# Editing a minibinder against a Ktedonobacteraceae polyketide cyclase

The binder covers a surface of strands, helices and loops, largely hydrophobic and dotted with charged side chains. It belongs to a Ktedonobacteraceae protein of the polyketide cyclase / dehydrase and lipid transport family.

Target: MKVVKTVLIKRPIEDVFTYVTDMKKVTEWTPASEIRQIGSGPICVGACYWQAGEFFGRRLEFTTEITQYEAPRQFGLKSLTGPVTLETLMLFEPSGENTRVTMTGEGEPGGLFKFARSLVSSMLDKQLDAQLEKLKRRLEQDS

Starting binder, 63 residues with three helices: EDEELEELLEKLDEVADDPEKMLKLVEKFAKKQLKKGEISPGEAKYLVDIFIQIMIFFGPPPQ

The two are predicted to dock like this:
């Protein structure tokens, strides 16, 4: 299942890309409560991160890997663990002084389970919109 | 054709601004399918875990 959403963010492309790829700030616009690099080195394709989030008394930890990194145009991630292989790709295009962000979300359940695909499909569509709107609000917010 | 699944998906859409209610709906659905013999205990847990993973990976922060 693949979902694609686009949003216009009223900030320059360098600001948008820098914010999105600053791993110390990921908890500001995603539900991740903790994120740490596995190993060391610069952000690049193949860099891995451990993430954790808490959801009403339930904690889930997973690892992710950067799949695309081309500043300031492309940033992609995939989950390496968890019940679903989740993938996202963000494409950034200048639009005058603003930035058009196109975000792709994909999910593949680990097995052919009766209800899994329908739940993944329904949730991807809704949650991708919510995440992009949060990102837009964070970047356009004055202090 | 699973009317209970479609009802779950519609209800999730209706309460999308309340992640706790969404979780409870998924849990209730999984328990019902387990009692009906439609899924195993492992599959019931897996369904809830899928929901949680997607909410953490793609959802907005809970705040």
């Amino acid at each position: 299942m693949k979902v694609v959403k686009t949003v216009l963010i009223k900030r320059p492309i360098e600001d948008v890309f820098t914010y999105v790829t600053d791993m110390k700030k990921v908890t500001e616009w995603t539900p991740a409560s903790e994120i740490r690099q596995i190993g060391s080195g610069p952000i690049c394709v193949g860099a891995c991160y451990w993430q954790a989030g808490e959801f009403f008394g339930r904690r889930l930890e997973f690892t992710t890997e950067i799949t695309q990194y081309e500043a300031p145009r492309q940033f992609g991630l995939k989950s390496l663990t968890g019940p679903v292989t989740l993938e996202t790709l963000m494409l950034f295009e200048p639009s005058g002084e603003n930035t058009r962000v196109t975000m792709t979300g994909e999910g593949e359940p680990g097995g052919l389970f009766k209800f899994a695909r329908s739940l993944v499909s329904s949730m991807l569509d809704k949650q991708l919109d919510a995440q992009l709107e949060k990102l837009k609000r964070r970047l356009e917010q004055d202090s | 054709e699973d009317e209970e699944l479609e009802e779950l998906l519609e209800k999730l859409d209706e309460v999308a601004d309340d992640p706790e209610k969404m979780l409870k709906l998924v849990e209730k659905f999984a328990k019902k399918q387990l009692k009906k013999g439609e899924i195993s205990p492992g599959e019931a847990k897996y369904l809830v875990d899928i929901f949680i993973q997607i909410m953490i990976f793609f959802g907005p922060p809970p705040q």

All structures and binding outcomes here are computed, and none is measured. Each step edits the reference, the best design so far.

## Step 1

Problem: What does I54->V, in helix 3, do to the starting design?

Solution: It outperforms the start in silico and becomes the reference. Valine keeps isoleucine's contacts with target L86, V120 and M123, while binder D13 and A16 gain backbone hydrogen bonds to target K126 and Q127. The smaller side chain may let the binder settle differently.

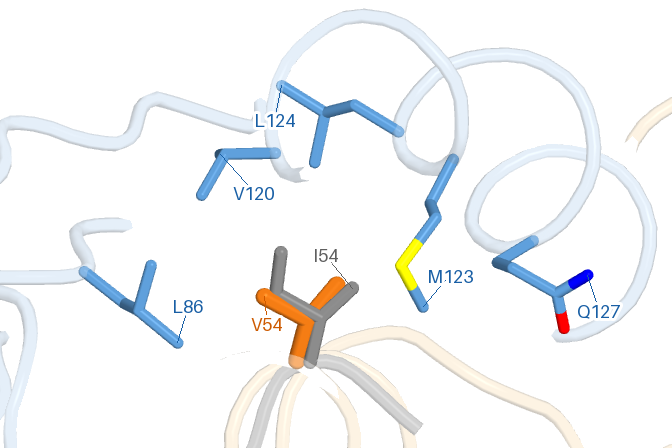
I54->V near target L86, V120 and M123, with the old side chain gray, the new orange and target residues blue. Throughout, dashed lines are the polar contacts of just the one model drawn; only those that persist from model to model count as bonds in the text.

## Step 2

Problem: How do L23->V in helix 2 and I56->S in helix 3 fare?

Solution: The pair ties with the reference, which stays. Binder position 23 shifts from target F55 to F56. Isoleucine 56 rests on target A32, G53 and F62, whereas serine only grazes the surface. New contacts elsewhere may compensate.

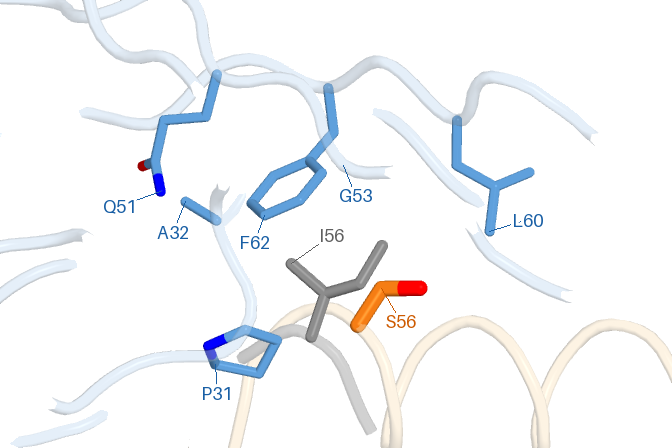
I56->S near target P31, A32, G53 and F62.

## Step 3

Problem: What follows from I50->L and I52->V, both in helix 3?

Solution: Little changes, and neither is kept. Leucine retains target P83, V84, A116 and L119 and adds V120, while valine still meets target F55, R58 and L60. Similar hydrophobic side chains seem to serve equally here.

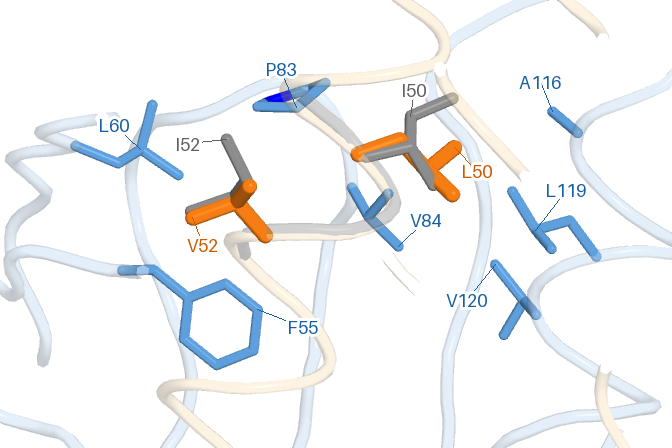
I50->L and I52->V near target F55, L60, P83 and V120.

## Step 4

Problem: How does the binder respond to E1->K at its N-terminus and I52->E?

Solution: It performs about the same, so the reference stands. Position 1 has no stable contact either way. Glutamate 52 trades packing against target F55, R58 and L60 for contact with F56 and a salt bridge to R58, perhaps an even exchange.

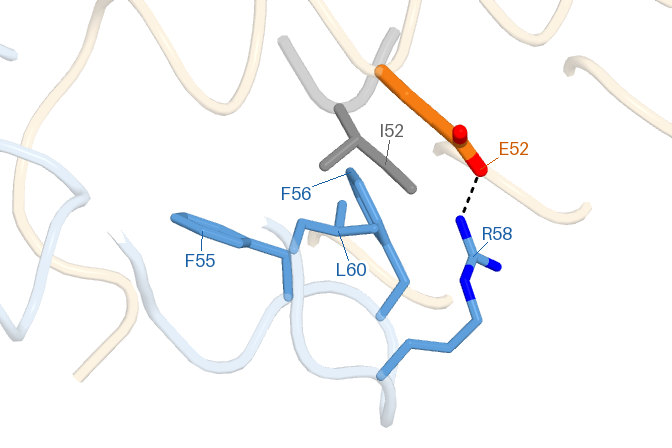
I52->E near target F55, F56, R58 and L60.

## Step 5

Problem: What does adding a hydroxyl through F57->Y, in helix 3, do?

Solution: The edit underperforms in silico and is dropped. Phenylalanine lies against target F62, L77 to S79 and L86 to T88. Tyrosine hydrogen-bonds to target T63 and T81 but leaves L77, K78, E87 and T88, suggesting that accommodating the hydroxyl displaces the ring.

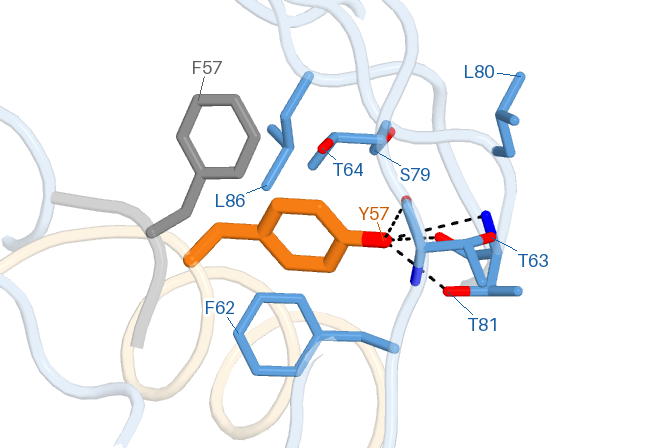
F57->Y near target F62, T63, T81 and L86.

## Step 6

Problem: How do the larger rings of I52->Y and F57->W compare?

Solution: Together they underperform and are discarded. Tyrosine keeps isoleucine's partners. Tryptophan hydrogen-bonds to target T88 but loses E87, and binder E27 loses its salt bridge to target R58. Bulk may disturb the fit, though neither edit can be singled out.

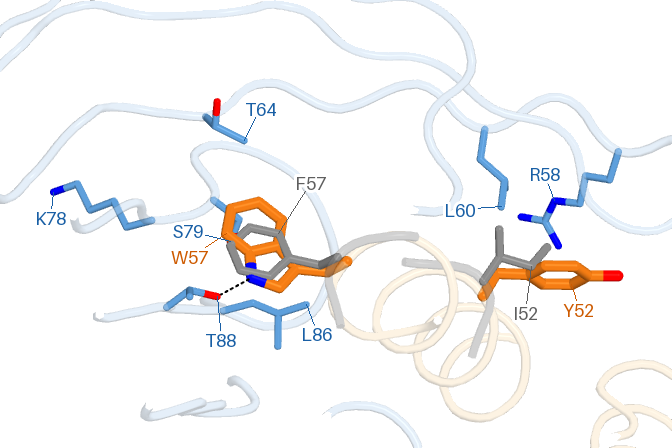
I52->Y and F57->W near target R58, L60, L86 and T88.

## Step 7

Problem: What is the effect of E1->Y at the N-terminus?

Solution: It underperforms the reference and is set aside. Glutamate has no lasting contact, and tyrosine merely brushes target F115. Binder L5, Q33 and L47 lose contact with target S118, F115 and L119, respectively, but so faint a touch hardly explains why.

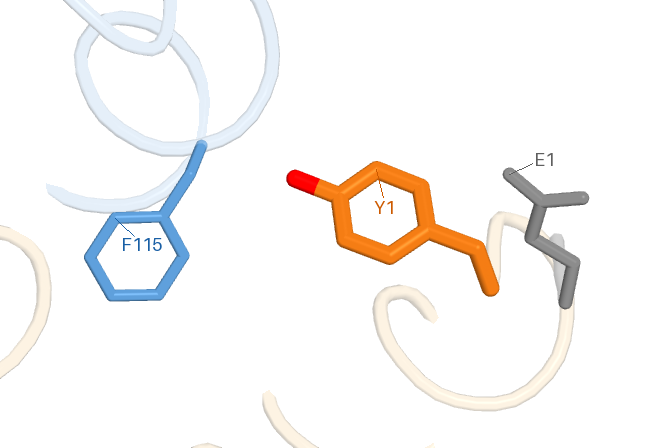
E1->Y near target F115, with the old binder laid onto the new pose.

## Step 8

Problem: What comes of D13->N in helix 1 with F51->R in helix 3?

Solution: This design underperforms in silico, leaving the reference unchanged. Asparagine hydrogen-bonds to target K126 but forfeits the salt bridge. Arginine replaces packing against target F55 and M123 with hydrogen bonds to L119, S122 and Q127. Either loss could be responsible.

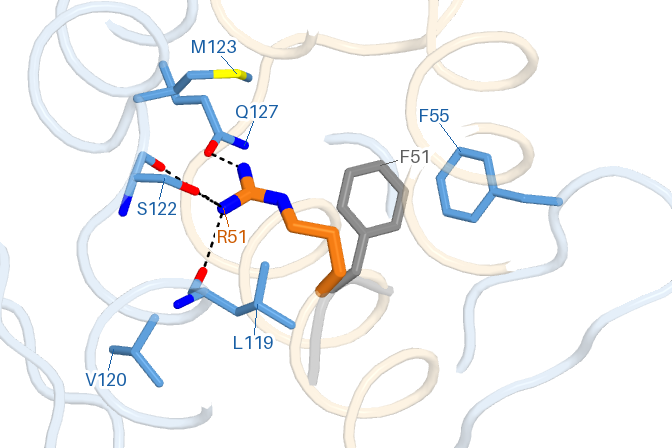
F51->R near target F55, L119, S122, M123 and Q127.

## Step 9

Problem: How does I56->S fare alone?

Solution: It roughly matches the reference and is not kept. Serine gives up target A32, G53 and F62 for F55, so isoleucine's particular contacts appear dispensable.

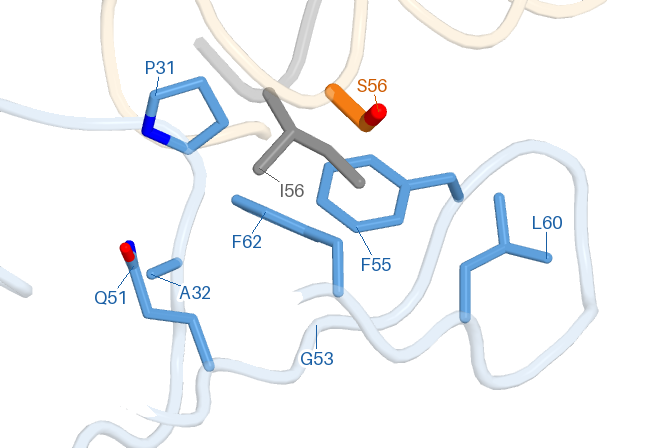
I56->S near target A32, G53, F55 and F62.

## Step 10

Problem: What happens with D49->L and I56->W in helix 3?

Solution: The combination underperforms and is dropped. Binder position 49 moves from target L60 to P83. Tryptophan keeps isoleucine's partners, reaches others including target P31 and F55, and hydrogen-bonds to Q51. Broader contact does not ensure a better prediction, and either edit may carry the cost.

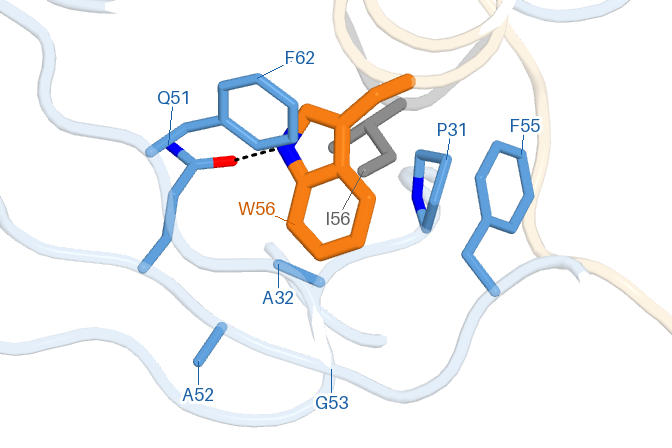
I56->W near target P31, Q51, F55 and F62.

## Step 11

Problem: What does L9->D, a new charge in helix 1, do?

Solution: It underperforms in silico, and leucine stays. Packing against target S118 and S122 gives way to a hydrogen bond with S122 and a salt bridge with K126. Binder D13 and A16 each lose an interaction with that lysine, so the new aspartate may compete for it.

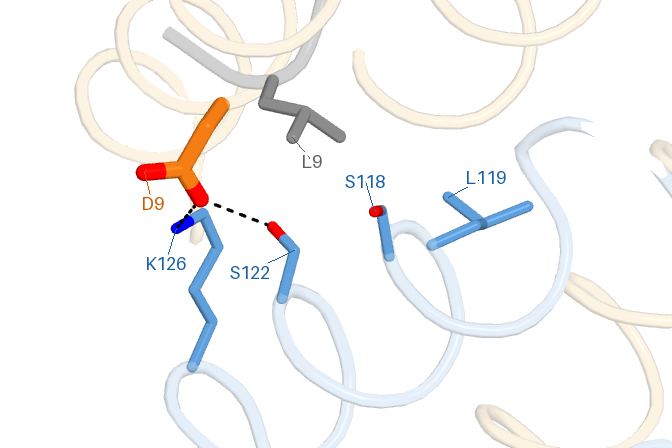
L9->D near target S118, S122 and K126.

## Step 12

Problem: How does A16->S, in the loop after helix 1, compare?

Solution: The result is level, and alanine remains. Both residues touch target K126 and make a backbone hydrogen bond to Q127, so the hydroxyl seems to add little.

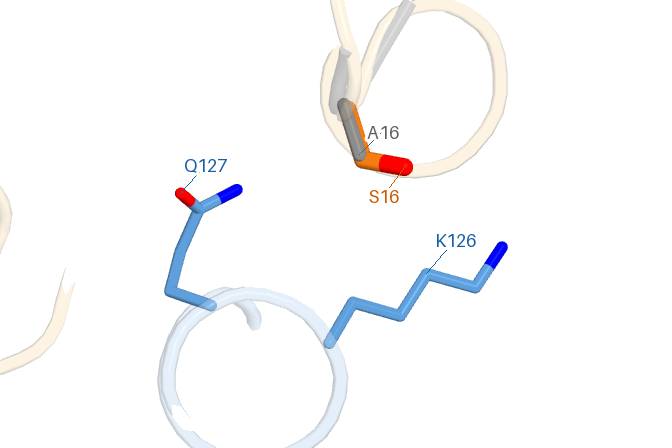
A16->S near target K126 and Q127.

## Step 13

Problem: What follows from I56->M?

Solution: Methionine underperforms isoleucine and is not adopted. It keeps target F62 but exchanges A32 and G53 for L60. Since serine loses those same residues without penalty, the longer chain's fit is a likelier cause, though the contacts do not settle it.

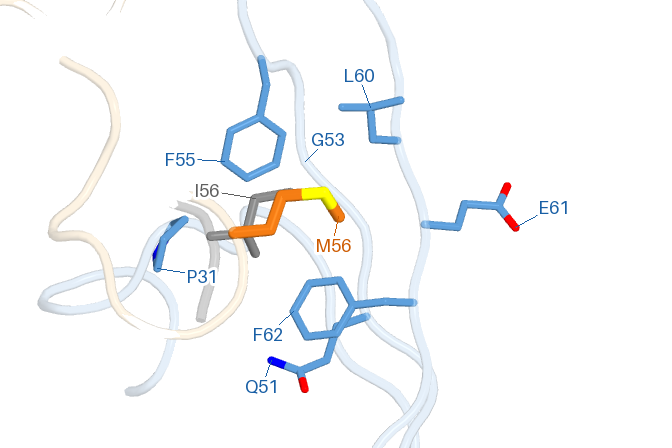
I56->M near target G53, L60 and F62.

## Step 14

Problem: How do L12->K in helix 1 and F58->S in helix 3 fare?

Solution: They underperform by a wide margin and are discarded. Lysine rests on target S122, which leucine only skims. Phenylalanine contacts target L86, G105, L124 and L128, while serine retains only L128. Vacating that hydrophobic pocket is a plausible cause, although the edit is not tested alone.

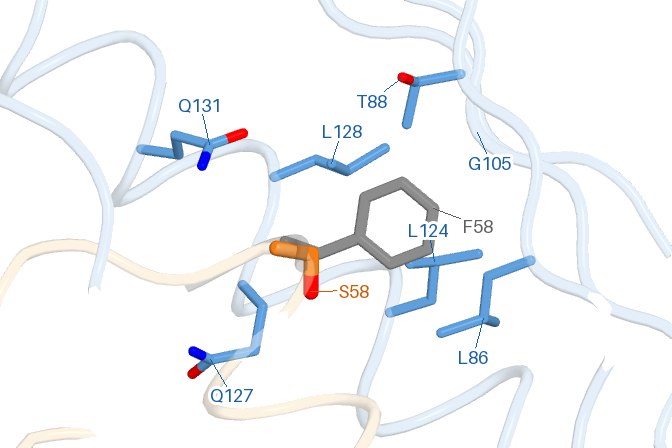
F58->S near target L86, G105, L124 and L128.

## Step 15

Problem: What results from D13->Q with G59->M, just after helix 3?

Solution: The pair greatly underperforms in silico, and the reference holds. Glutamine still touches target K126 but loses the salt bridge and backbone hydrogen bond. Methionine meets target Q127 and lacks glycine's backbone hydrogen bond to Q131. Lost charge, lost backbone freedom or both may matter.

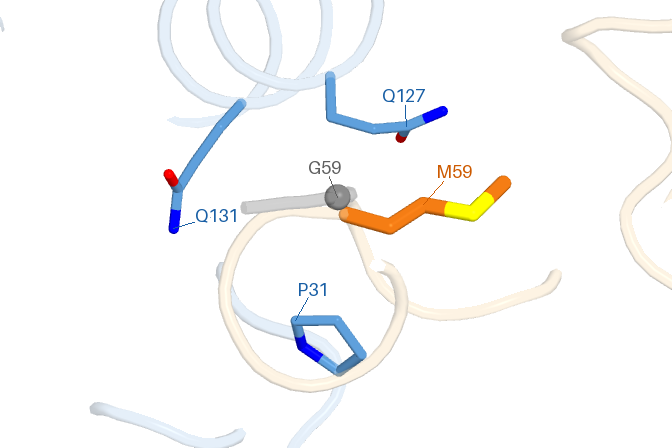
G59->M near target P31, Q127 and Q131.

## Step 16

Problem: What do Q53->H in helix 3 and P61->S in the tail do?

Solution: They outperform the reference in silico, and both carry forward. Histidine keeps glutamine's packing and adds target V84, while losing hydrogen bonds to S79 and T81. Serine, like proline, touches target W29 and T30, but also hydrogen-bonds to the backbones of E28 and W29. Its hydroxyl and backbone NH, both absent in proline, may help, but the credit cannot be divided.

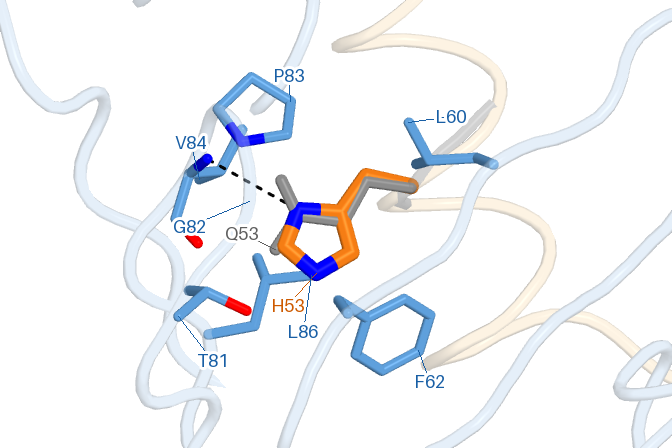
Q53->H near target L60, F62, P83, V84 and L86.

## Step 17

Problem: What is the effect of E27->L in helix 2 and E38->Q in the following loop?

Solution: The design is on a par with the new reference, which stays. Salt bridges to target R58 and K114 become a packing contact and a hydrogen bond, respectively, apparently adequate substitutes.

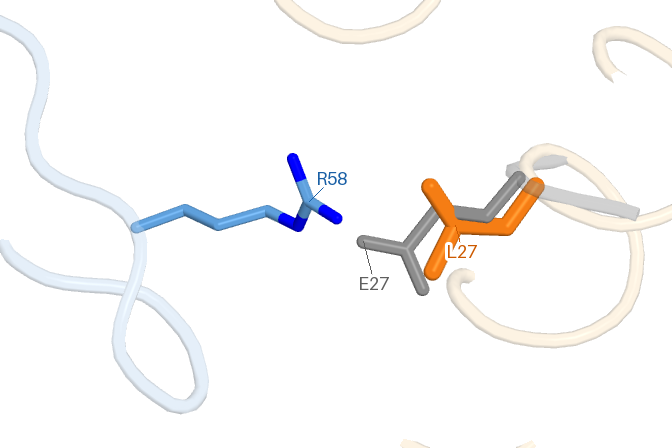
E27->L near target R58.

## Step 18

Problem: How does L8->F in helix 1 fare alongside I52->L?

Solution: This pair outperforms in silico and becomes the reference. Leucine 8 has no stable contact, but phenylalanine reaches target L119. Leucine 52 keeps isoleucine's contacts with target F55, R58 and L60. The added aromatic contact could explain the gain, but so could leucine's shape.

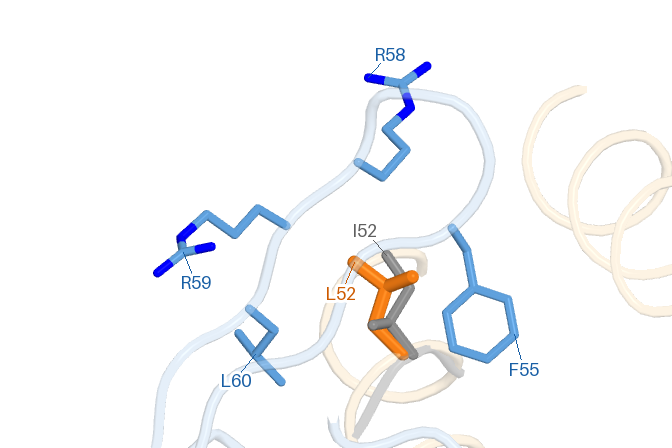
I52->L near target F55, R58 and L60.

## What the target wants from a binder

The best design carries L8->F, I52->L, Q53->H, I54->V and P61->S, and far outperforms the start in silico, with a confidently predicted interface.

Final binder: EDEELEEFLEKLDEVADDPEKMLKLVEKFAKKQLKKGEISPGEAKYLVDIFLHVMIFFGPSPQ

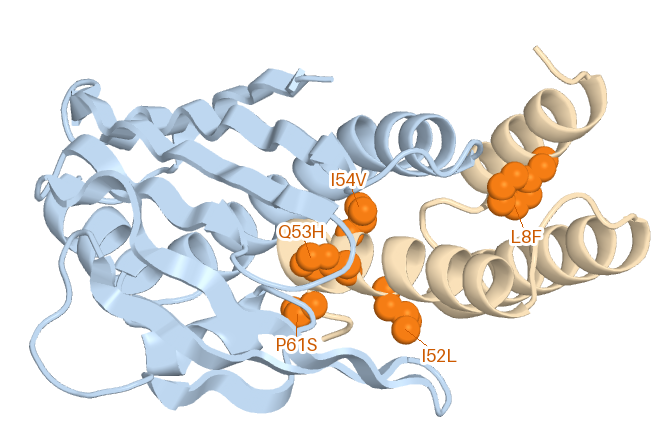
The final complex, with the target pale blue, the binder pale orange and side chains that differ from the start as orange spheres.

The predictions favor a largely hydrophobic helix 3 as the heart of the interface. They prefer phenylalanine at binder position 57, against the target's strands, and probably at 58, beside target L124 and L128. At 54 they prefer valine to isoleucine, the only gain traced to a single edit. Aliphatic side chains suit binder positions 50 and 52, though glutamate is also tolerated at 52. Binder H53 with S61, and F8 with L52, are favored as pairs.

Around this core, the predictions support keeping binder L9 and, on evidence from paired edits only, G59 and an acidic D13 facing target K126. The charges on binder E27 and E38 appear replaceable.

The predictions disfavor tyrosine at binder positions 1 and 57, aspartate at 9, and methionine at 56, where isoleucine or serine serves. Tryptophan at 56 or 57, arginine at 51 and serine at 58 are suspect, though each comes with another edit. Overall, they favor preserving well-fitted hydrophobic contacts in the core over trading them for extra bulk or polar bonds.